# Fitting an antibody to an addiction module antidote protein

This site poses a problem of mixed chemistry. Acidic side chains, which are costly to pull out of water without a polar partner, share a mostly helical surface with aromatic and aliphatic ones, which generally favor burial. The target is an addiction module antidote protein from Gammaproteobacteria, and the binder is an antibody Fv. All structures and outcomes here are predicted by a model, and none comes from an experiment.

Target sequence: MTKVNAKRVNEITGDYEAWLISHLKNKKAALAHLQVALDEYQQDGDREAFMLSLRHVAIAQGGIAHLANETHLNRENLYRLLSGKGNPTLETLTTILRGMGMRIKLAVA

Starting design: VH: QVQLVQSGAEVKKPGASVKVSCKAFGYSFLHNRLHWVRQAPGQGLEWVGWIYPLDGNTRYAQKFQGRVTMTRDTSISTAYMELSRLRSDDTAVYYCARNRLSLGLRLHSWGQGTMVTVSS VL: DIQMTQSPSSVSASVGDRVTIACQASQYISNYLNWYQQRPGKAPQLLIYAASSLQSGVPSRFSGSGSGTDFTLTINSLQPEDFATYYCQQDFSFSLTFGGGTKLEIK

The two are predicted to dock like this:
């Protein structure tokens, strides 16, 4: 179990969010989760909701720090991007997905 | 356009049951939780429970445990809340509300509400 | 269950006023606190999530603050459309609970 940073005592993960992250450690569940999130983004344009889904999968699939190392992305920028407020370039999005062993495929609507 | 359309108002006698429906449009019904929240006239909001349509798992507020059953029919993207052994203090507007998994348990999209009146 | 206590239960204010509404949790909930606005006869609408983040489309005159057990919703420069009832709600646990509501009335 990862020790809580003393300066971040008030950032303890809630029960529901902890369960969600544990559920998303399963790669098939993580993929389905992101697929739904992307589909819903295409319907409603809610980028923040999509980025938070990406955050939860990134945490579950090894952690944001690990992903930053795997992709050679700036760690601070990746944390900010995955807070829900970022707007990644296509290059950044595909780099993040590839770092988690995923890629984008198109389907007929 | 996300939309939740609920069944019409119901008038019931004490001891009866009521079943309210909520039909979902414009999002993945299977992969979003659906919550039920009620509001007695002039009173605040009270969470009743949620269902996750993919697997049918539910969680109910302790107050309703044993009296509420939440179900869904995935073929028509419709969720149901059944409340049994009705009492006059169950008189309320019952709302369904959508919850995306990654957004905690916050309630984004709400149905129009269904008035359930329990009177002798 | 985590109990949520709102105060005051009602407040009268004029257009242009600054209004502050308090919400207290019965246990530590970090920033897992949401605020809803409900206009008469309408379903509630999400206003603020994660204690301080504004939902898309919410005017900047709304702000939320707090962490742990004590939370505040502030409305700066009150507008006519802001006269409504406001609810806090925790999502730290699997079981949601709402505060009792604060009715904001025109003076």
């Amino acid at each position: 179990m990862t020790k809580v940073n003393a300066k971040r005592v008030n950032e303890i993960t809630g029960d529901y969010e902890a369960w969600l992250i544990s559920h998303l450690k399963n790669k098939k569940a993580a993929l389905a989760h992101l697929q739904v999130a992307l589909d819903e983004y295409q319907q409603d344009g809610d980028r923040e909701a999509f980025m938070l889904s990406l955050r939860h999968v990134a945490i579950a699939q090894g952690g944001i720090a690990h992903l930053a190392n795997e992709t050679h992305l700036n760690r601070e920028n990746l944390y900010r991007l995955l807070s829900g407020k970022g707007n990644p370039t296509l290059e950044t999005l595909t780099t993040i997905l590839r770092g988690m062993g995923m890629r984008i495929k198109l389907a007929v609507a | 356009q996300v939309q939740l359309v609920q069944s019409g108002a119901e008038v019931k006698k004490p001891g009866a049951s009521v079943k309210v429906s909520c039909k979902a449009f414009g999002y993945s019904f299977l992969h979003n939780r659906l919550h039920w929240v009620r509001q007695a006239p002039g009173q605040g909001l009270e969470w009743v429970g949620w269902i996750y349509p993919l697997d049918g798992n539910t969680r109910y507020a302790q107050k309703f445990q044993g009296r509420v059953t939440m179900t869904r029919d995935t073929s028509i993207s419709t969720a149901y809340m059944e409340l049994s052994r009705l009492r006059s203090d169950d008189t309320a507007v019952y709302y369904c509300a959508r919850n995306r998994l990654s957004l905690g348990l916050r309630l984004h999209s709400w149905g129009q509400g269904t008035m359930v009146t329990v009177s002798s | 269950d985590i109990q949520m206590t709102q105060s005051p239960s009602s407040v009268s204010a004029s257009v242009g006023d600054r209004v502050t509404i308090a919400c207290q949790a019965s246990q530590y909930i970090s920033n897992y606190l949401n605020w809803y606005q409900q206009r008469p006869g309408k379903a509630p609408q999400l206003l603020i999530y994660a204690a301080s983040s504004l939902q898309s489309g919410v005017p900047s005159r709304f702000s939320g603050s707090g962490s742990g057990t004590d939370f505040t919703l502030t409305i700066n420069s009150l507008q006519p459309e802001d006269f409504a009832t406001y609810y806090c709600q925790q999502d730290f646990s699997f079981s949601l609970t709402f505060g009792g509501g604060t009715k904001l009335e025109i003076k």

Binder residues carry H: for the heavy chain or L: for the light chain, and target residues have no prefix. Numbering runs sequentially along each chain, without an antibody numbering scheme. Each trial is made on, and compared with, the best design so far, and only helpful changes carry forward.

## Contacts around the site

Trial 1 makes H:G26Q in CDR-H1, which is predicted to be harmless, with no gain. Glycine only grazes Q43, and glutamine does the same. The added amide apparently finds no useful partner.

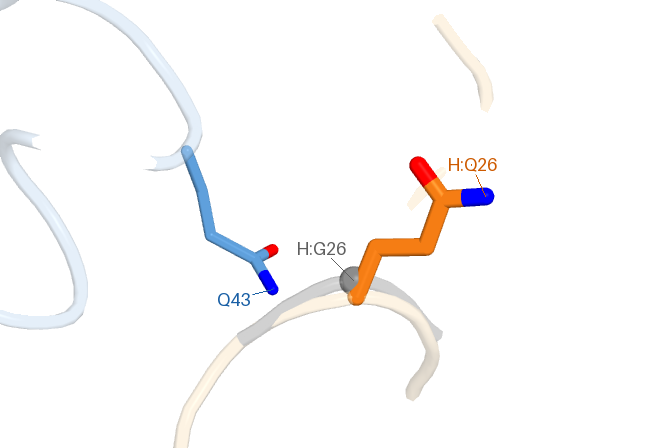
H:G26Q beside Q43, with the old side chain in gray, the new one in orange and the target in blue. In every panel, a dashed line is a polar contact in that particular model; the description keeps to bonds found in a majority of the models.

Trial 2 pairs L:Y32R in CDR-L1 with L:Y49F in the framework, and the model finds binding about as likely as before. L:Y32 packs against T13 and G14 and hydrogen-bonds to E17 and the G14 backbone, whereas arginine holds no lasting contact. Phenylalanine lacks the hydroxyl that links L:Y49 to E48 and only brushes that residue. L:Y28 also loses its packing on I12 and its hydrogen bond to the V9 backbone. These contacts seem to contribute little overall.

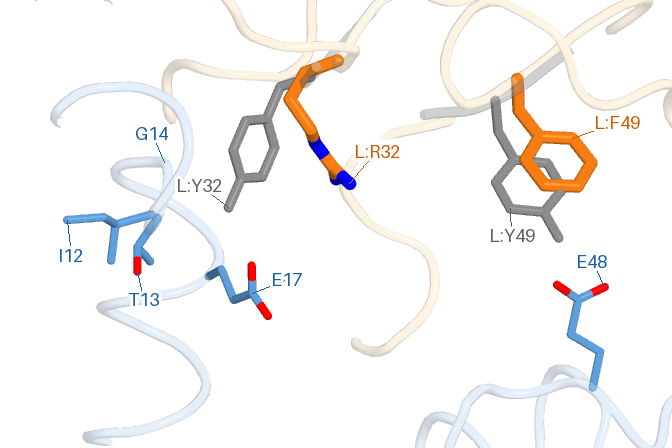
L:Y32R and L:Y49F with target residues I12, T13, G14, E17 and E48.

In trial 3, L:F92Q in CDR-L3 is predicted to be harmful. Glutamine keeps the packing against G14 and the backbone hydrogen bond with D15, and even adds a hydrogen bond to D15. L:Y28 loses its bond to V9, but that also happens without penalty in trial 2. The contacts leave the result unexplained, though the cost of partly burying a polar amide is one possibility.

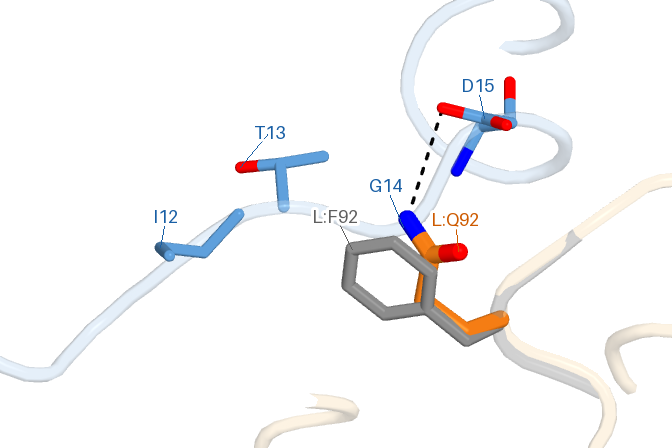
L:F92Q alongside the target stretch from I12 to D15.

Trial 4 combines H:H31I in CDR-H1 with H:R100K in CDR-H3, giving a design less likely to bind, by the model. Isoleucine rests on V36 as histidine does. Lysine keeps the salt bridges to D44 and D46 but loses arginine's bridge to E40 and its packing on E40 and A49. Arginine's broad guanidinium group may span this acidic cluster better, although either substitution could be responsible.

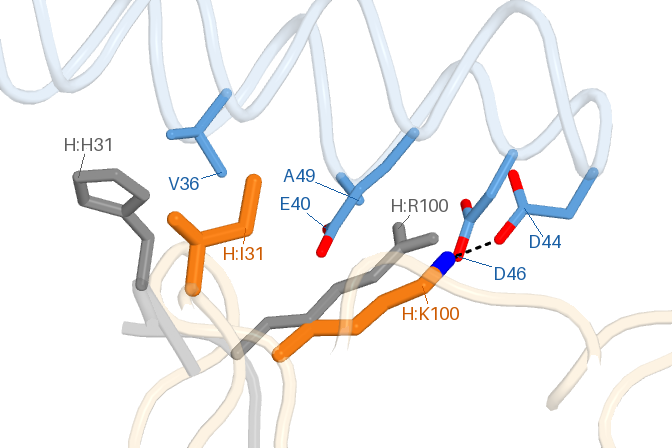
H:R100K and H:H31I with V36, E40, D44, D46 and A49.

## Around target Y16 and W19

Trial 5 introduces H:L30A in CDR-H1 and H:L105P in CDR-H3, a pair predicted to be helpful, and both enter the best design so far. H:30 has no stable target contact before or after, and proline lies against Y16 as leucine does. The surroundings change, however. Y16 trades hydrogen bonds with H:R33 and the H:L101 backbone for a hydrogen bond and packing with H:W50, while H:S28 settles against V36. Proline restricts the backbone and may favor this arrangement, but the trial cannot separate its effect from the alanine's.

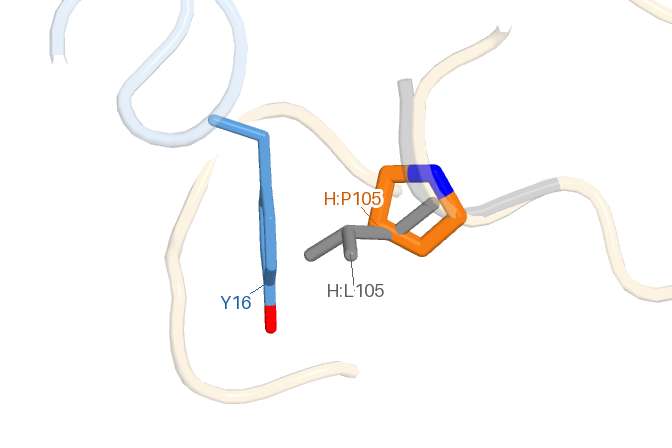
H:L105P next to Y16.

H:R33L, the CDR-H1 substitution of trial 6, leaves the predicted chance of binding about level. Arginine packs against Y16, and leucine reaches both Y16 and W19. H:R59 gains a salt bridge to D15 and the H:L101 backbone bonds to Y16 again, while H:W50 loses its hold on Y16. The gains and losses plausibly cancel.

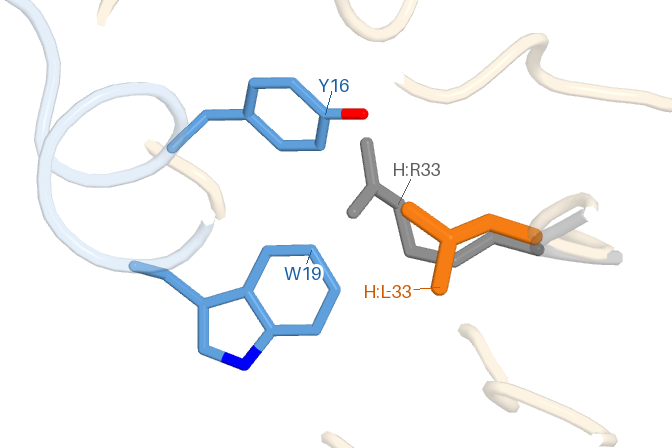
H:R33L with Y16 and W19.

Trial 7 changes CDR-L3 with L:F92M and L:F94H, which together are predicted to be harmless but no better. Methionine keeps the backbone bond with D15 and gives up packing on I12 and G14. Histidine retains phenylalanine's contacts with D15 and W19 but not those with Y16, from which H:W50 and L:L96 also withdraw. A nonpolar residue at L:92 and a flat ring at L:94 may preserve enough of the fit.

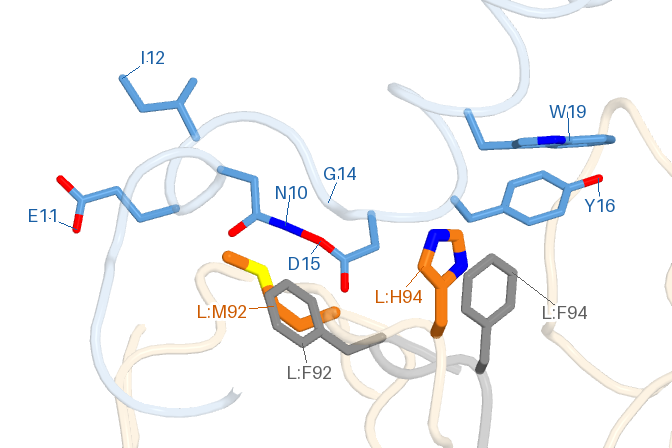
L:F94H and L:F92M with target residues including I12, G14, D15, Y16 and W19.

In trial 8, L:S93T makes the design more likely to bind, by the model, and is carried forward. Both serine and threonine only skim D15 and Y16, so the contacts do not explain the gain. Threonine's branched side chain might steady CDR-L3 between L:F92 and L:F94.

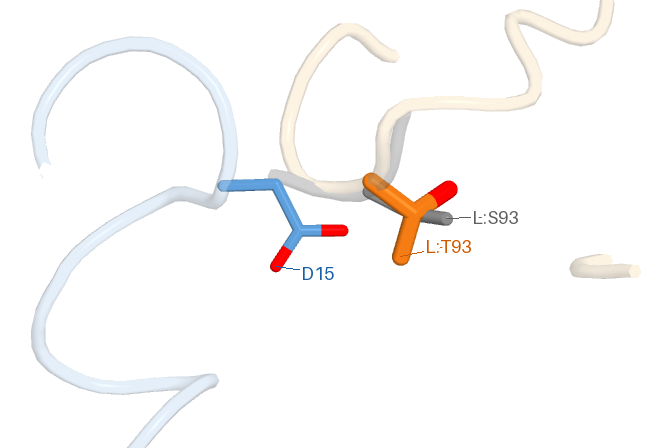
L:S93T near D15.

Trial 9 makes the neighboring substitution L:F94M, predicted to be very harmful. Methionine still packs against D15, Y16 and W19, but the backbone hydrogen bond to Y16 disappears. So do the H:W50 contacts with Y16 and the bond from L:Y32 to G14. Similar losses are tolerated in trials 2 and 7, so they are an incomplete explanation. Shape may matter more, since phenylalanine and histidine both offer a rigid aromatic ring where methionine offers a flexible chain.

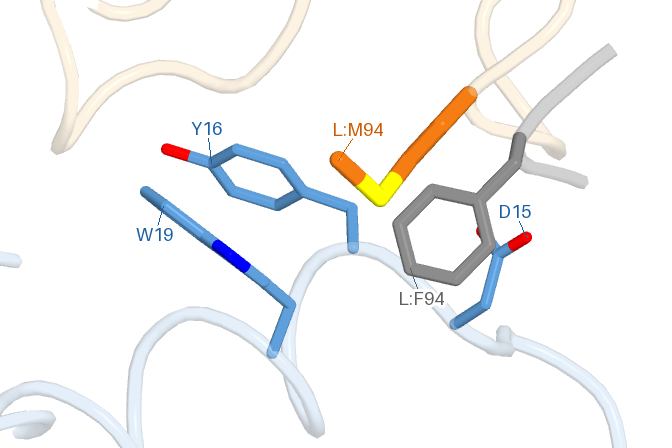
L:F94M with D15, Y16 and W19.

## CDR-H3 and the target helices

Trial 10 tests H:R100H, and the model rates binding less likely. In the best design so far, arginine lies against E40 and forms salt bridges with E40 and D44. Histidine manages only a hydrogen bond to E40. Being shorter and mostly uncharged at neutral pH, it is probably a poorer partner for clustered carboxylates.

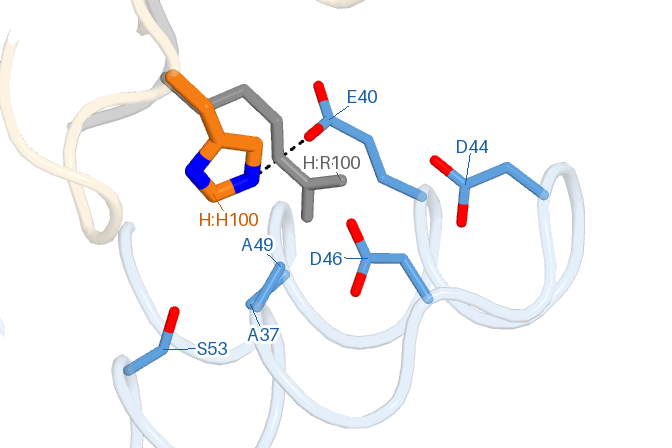
H:R100H with target residues including E40, D44 and D46.

Trial 11 joins H:L103G with the reversion L:T93S, and the combination is predicted to be harmful. Leucine's packing on A49 gives way to a backbone hydrogen bond, while serine just brushes D15. The binder shifts on the target, and although it gains contacts with Q43 and V36, H:N32 loses E40 and H:W50 loses Y16. Glycine may loosen CDR-H3, but undoing a helpful threonine could also account for the decline.

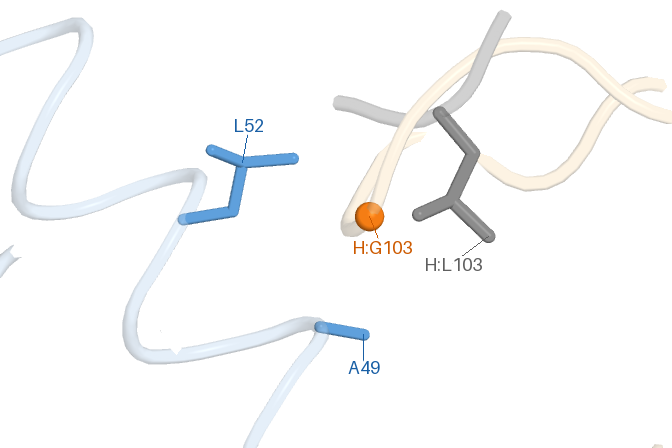
H:L103G beside A49 and L52.

Trial 12 brings H:N57D in CDR-H2 together with H:L107F in CDR-H3, and the result is more likely to bind, by the model. It becomes the best design so far. Aspartate makes glancing contact with W19, where asparagine has no steady partner, and neither residue at H:107 engages the target. H:R33 gains packing on W19, while H:R100 loses its packing on E40 and H:S102 its hydrogen bond to S53. These changes neither explain the improvement nor show which substitution supplies it.

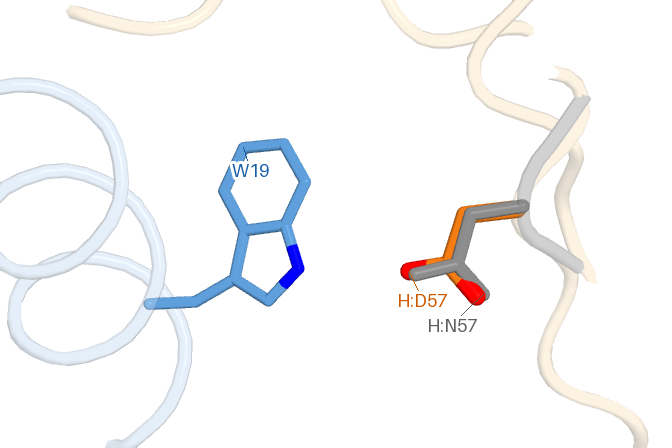
H:N57D near W19.

In trial 13, H:L101V in CDR-H3 and L:L96I in CDR-L3 are together predicted to be harmful. H:L101 packs among W19, L20 and H33. The shorter valine keeps H33 but otherwise meets V36, A37 and E40, and H:S102 comes away from L52. Either side chain at L:96 rests on Y16. Losing hydrophobic cover over W19 and L20 is a plausible cause, though the valine is not tested alone.

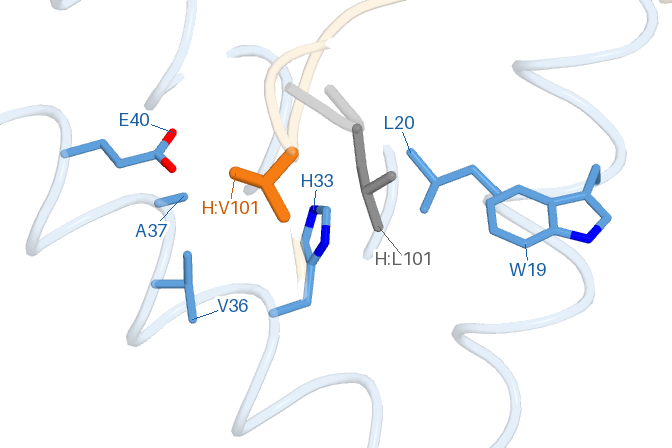
H:L101V with W19, L20, H33, V36, A37 and E40.

## The aromatic patch and the acidic cluster

Trial 14 applies L:Y32L and L:F94M, which lower the modelled likelihood of binding. Leucine cannot make tyrosine's hydrogen bonds to G14 and E17, and it scarcely reaches G14. Methionine keeps the packing on D15, Y16 and W19 but loses the backbone bonds to D15 and Y16. New heavy-chain hydrogen bonds to W19, H23 and S53 apparently do not make up the difference. The direction agrees with trial 9, although the penalty is smaller.

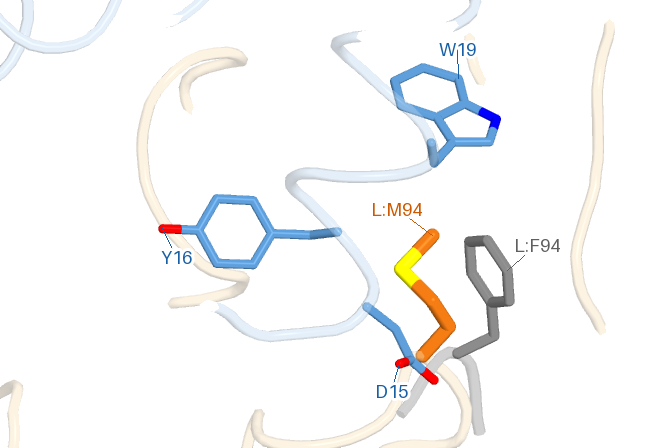
L:F94M beside target residues D15, Y16 and W19.

With H:G26W and H:R100D, trial 15 yields a design far less likely to bind, by the model. Tryptophan finds no lasting contact, and aspartate loses arginine's salt bridges to E40, D44 and D46. The binder moves, breaking the hydrogen bonds from H:N32 to E40 and from H:W50 to Y16. Repulsion between like charges is a likely reason and fits the other trials at H:100, but the bulky tryptophan may contribute.

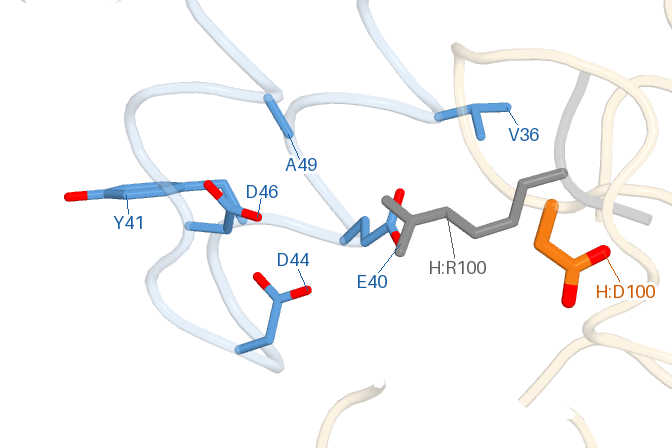
H:R100D with target residues including E40, Y41, D44 and D46.

Trial 16 couples H:N32H in CDR-H1 with L:F94N and is predicted to be harmful. Histidine preserves the hydrogen bond to E40 and adds packing there. Asparagine at L:94 keeps only the packing on D15, giving up the backbone bonds and the contact with Y16 and W19. Y16 exchanges H:H35 and H:W50 for H:N99 and the H:L101 backbone. This again suggests a need for a ring at L:94, with the caveat that two residues change.

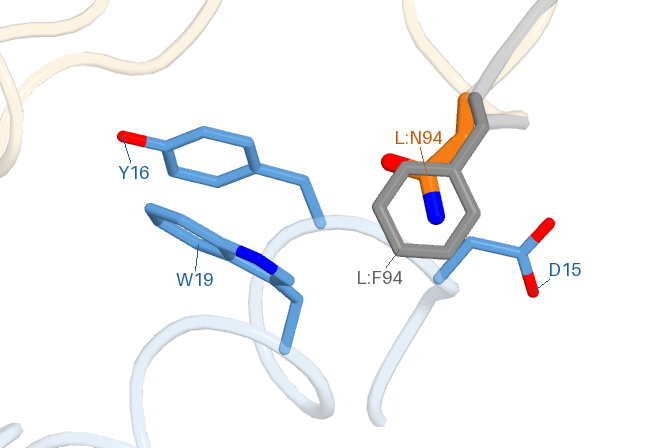
L:F94N with D15, Y16 and W19.

Trial 17 makes H:L103V and L:Y49H, and the model sees essentially no change in the chance of binding. Valine sits against A49 as leucine does. Histidine keeps tyrosine's hydrogen bond to E48, though not its packing. Each smaller residue seems able to do the main job of the one it replaces.

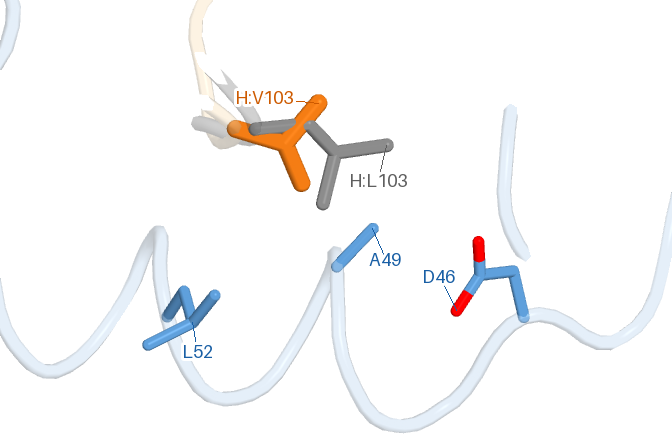
H:L103V with D46, A49 and L52.

In trial 18, H:Y52P in CDR-H2 and H:S102G in CDR-H3 are predicted to be very harmful as a pair. Proline retains tyrosine's contact with W19. Serine hydrogen-bonds to the A49 backbone and fits against L52 and S53, whereas glycine only grazes that surface. H:R33 also leaves Y16 and W19 for a salt bridge with E40, and H:N32 loses its bond to E40. Both the missing serine and altered loop shapes could contribute, since proline and glycine each change what a backbone can do.

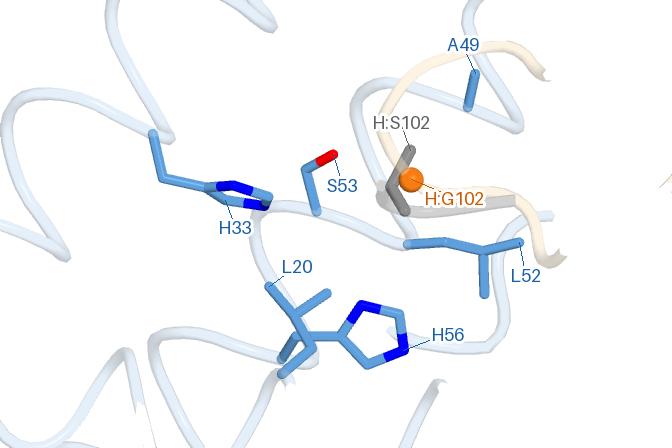
H:S102G with target residues including A49, L52, S53 and H56.

## The whole interface

The best design overall comes from trial 12 and carries H:L30A, H:N57D, H:L105P, H:L107F and L:S93T. By the model, it is far more likely to bind than the starting design, and its interface is predicted with confidence.

Final design: VH: QVQLVQSGAEVKKPGASVKVSCKAFGYSFAHNRLHWVRQAPGQGLEWVGWIYPLDGDTRYAQKFQGRVTMTRDTSISTAYMELSRLRSDDTAVYYCARNRLSLGPRFHSWGQGTMVTVSS VL: DIQMTQSPSSVSASVGDRVTIACQASQYISNYLNWYQQRPGKAPQLLIYAASSLQSGVPSRFSGSGSGTDFTLTINSLQPEDFATYYCQQDFTFSLTFGGGTKLEIK

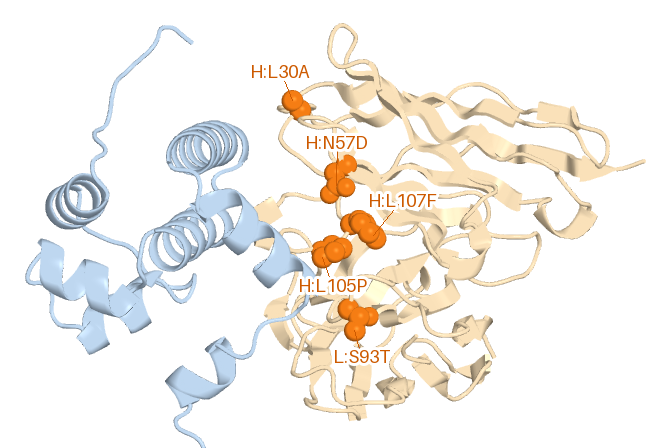
The final complex, with the target in pale blue, the binder in pale orange and the side chains that differ from the start as orange spheres.

The predictions favor a binder that serves both of the site's chemistries. The acidic cluster of E40, D44 and D46 prefers arginine at H:100, with H:R98 and H:N32 also meeting E40. The Y16 and W19 patch prefers an aromatic ring at L:94, accompanied in the final design by H:W50, H:Y52 and H:P105. Beside that ring, threonine is favored at L:93 and a nonpolar side chain at L:92.

Paired substitutions give more tentative support to leucine at H:101 for reaching W19 and L20, serine at H:102 against L52 and S53, and leucine or valine at H:103 over A49. The predictions also favor H:A30 with H:P105 and H:D57 with H:F107, which may work by shaping the loops, as they add little direct contact. They weigh against a shorter, neutral or acidic residue at H:100, loss of the ring at L:94, glutamine at L:92 and, less certainly, glycine at H:102 or H:103.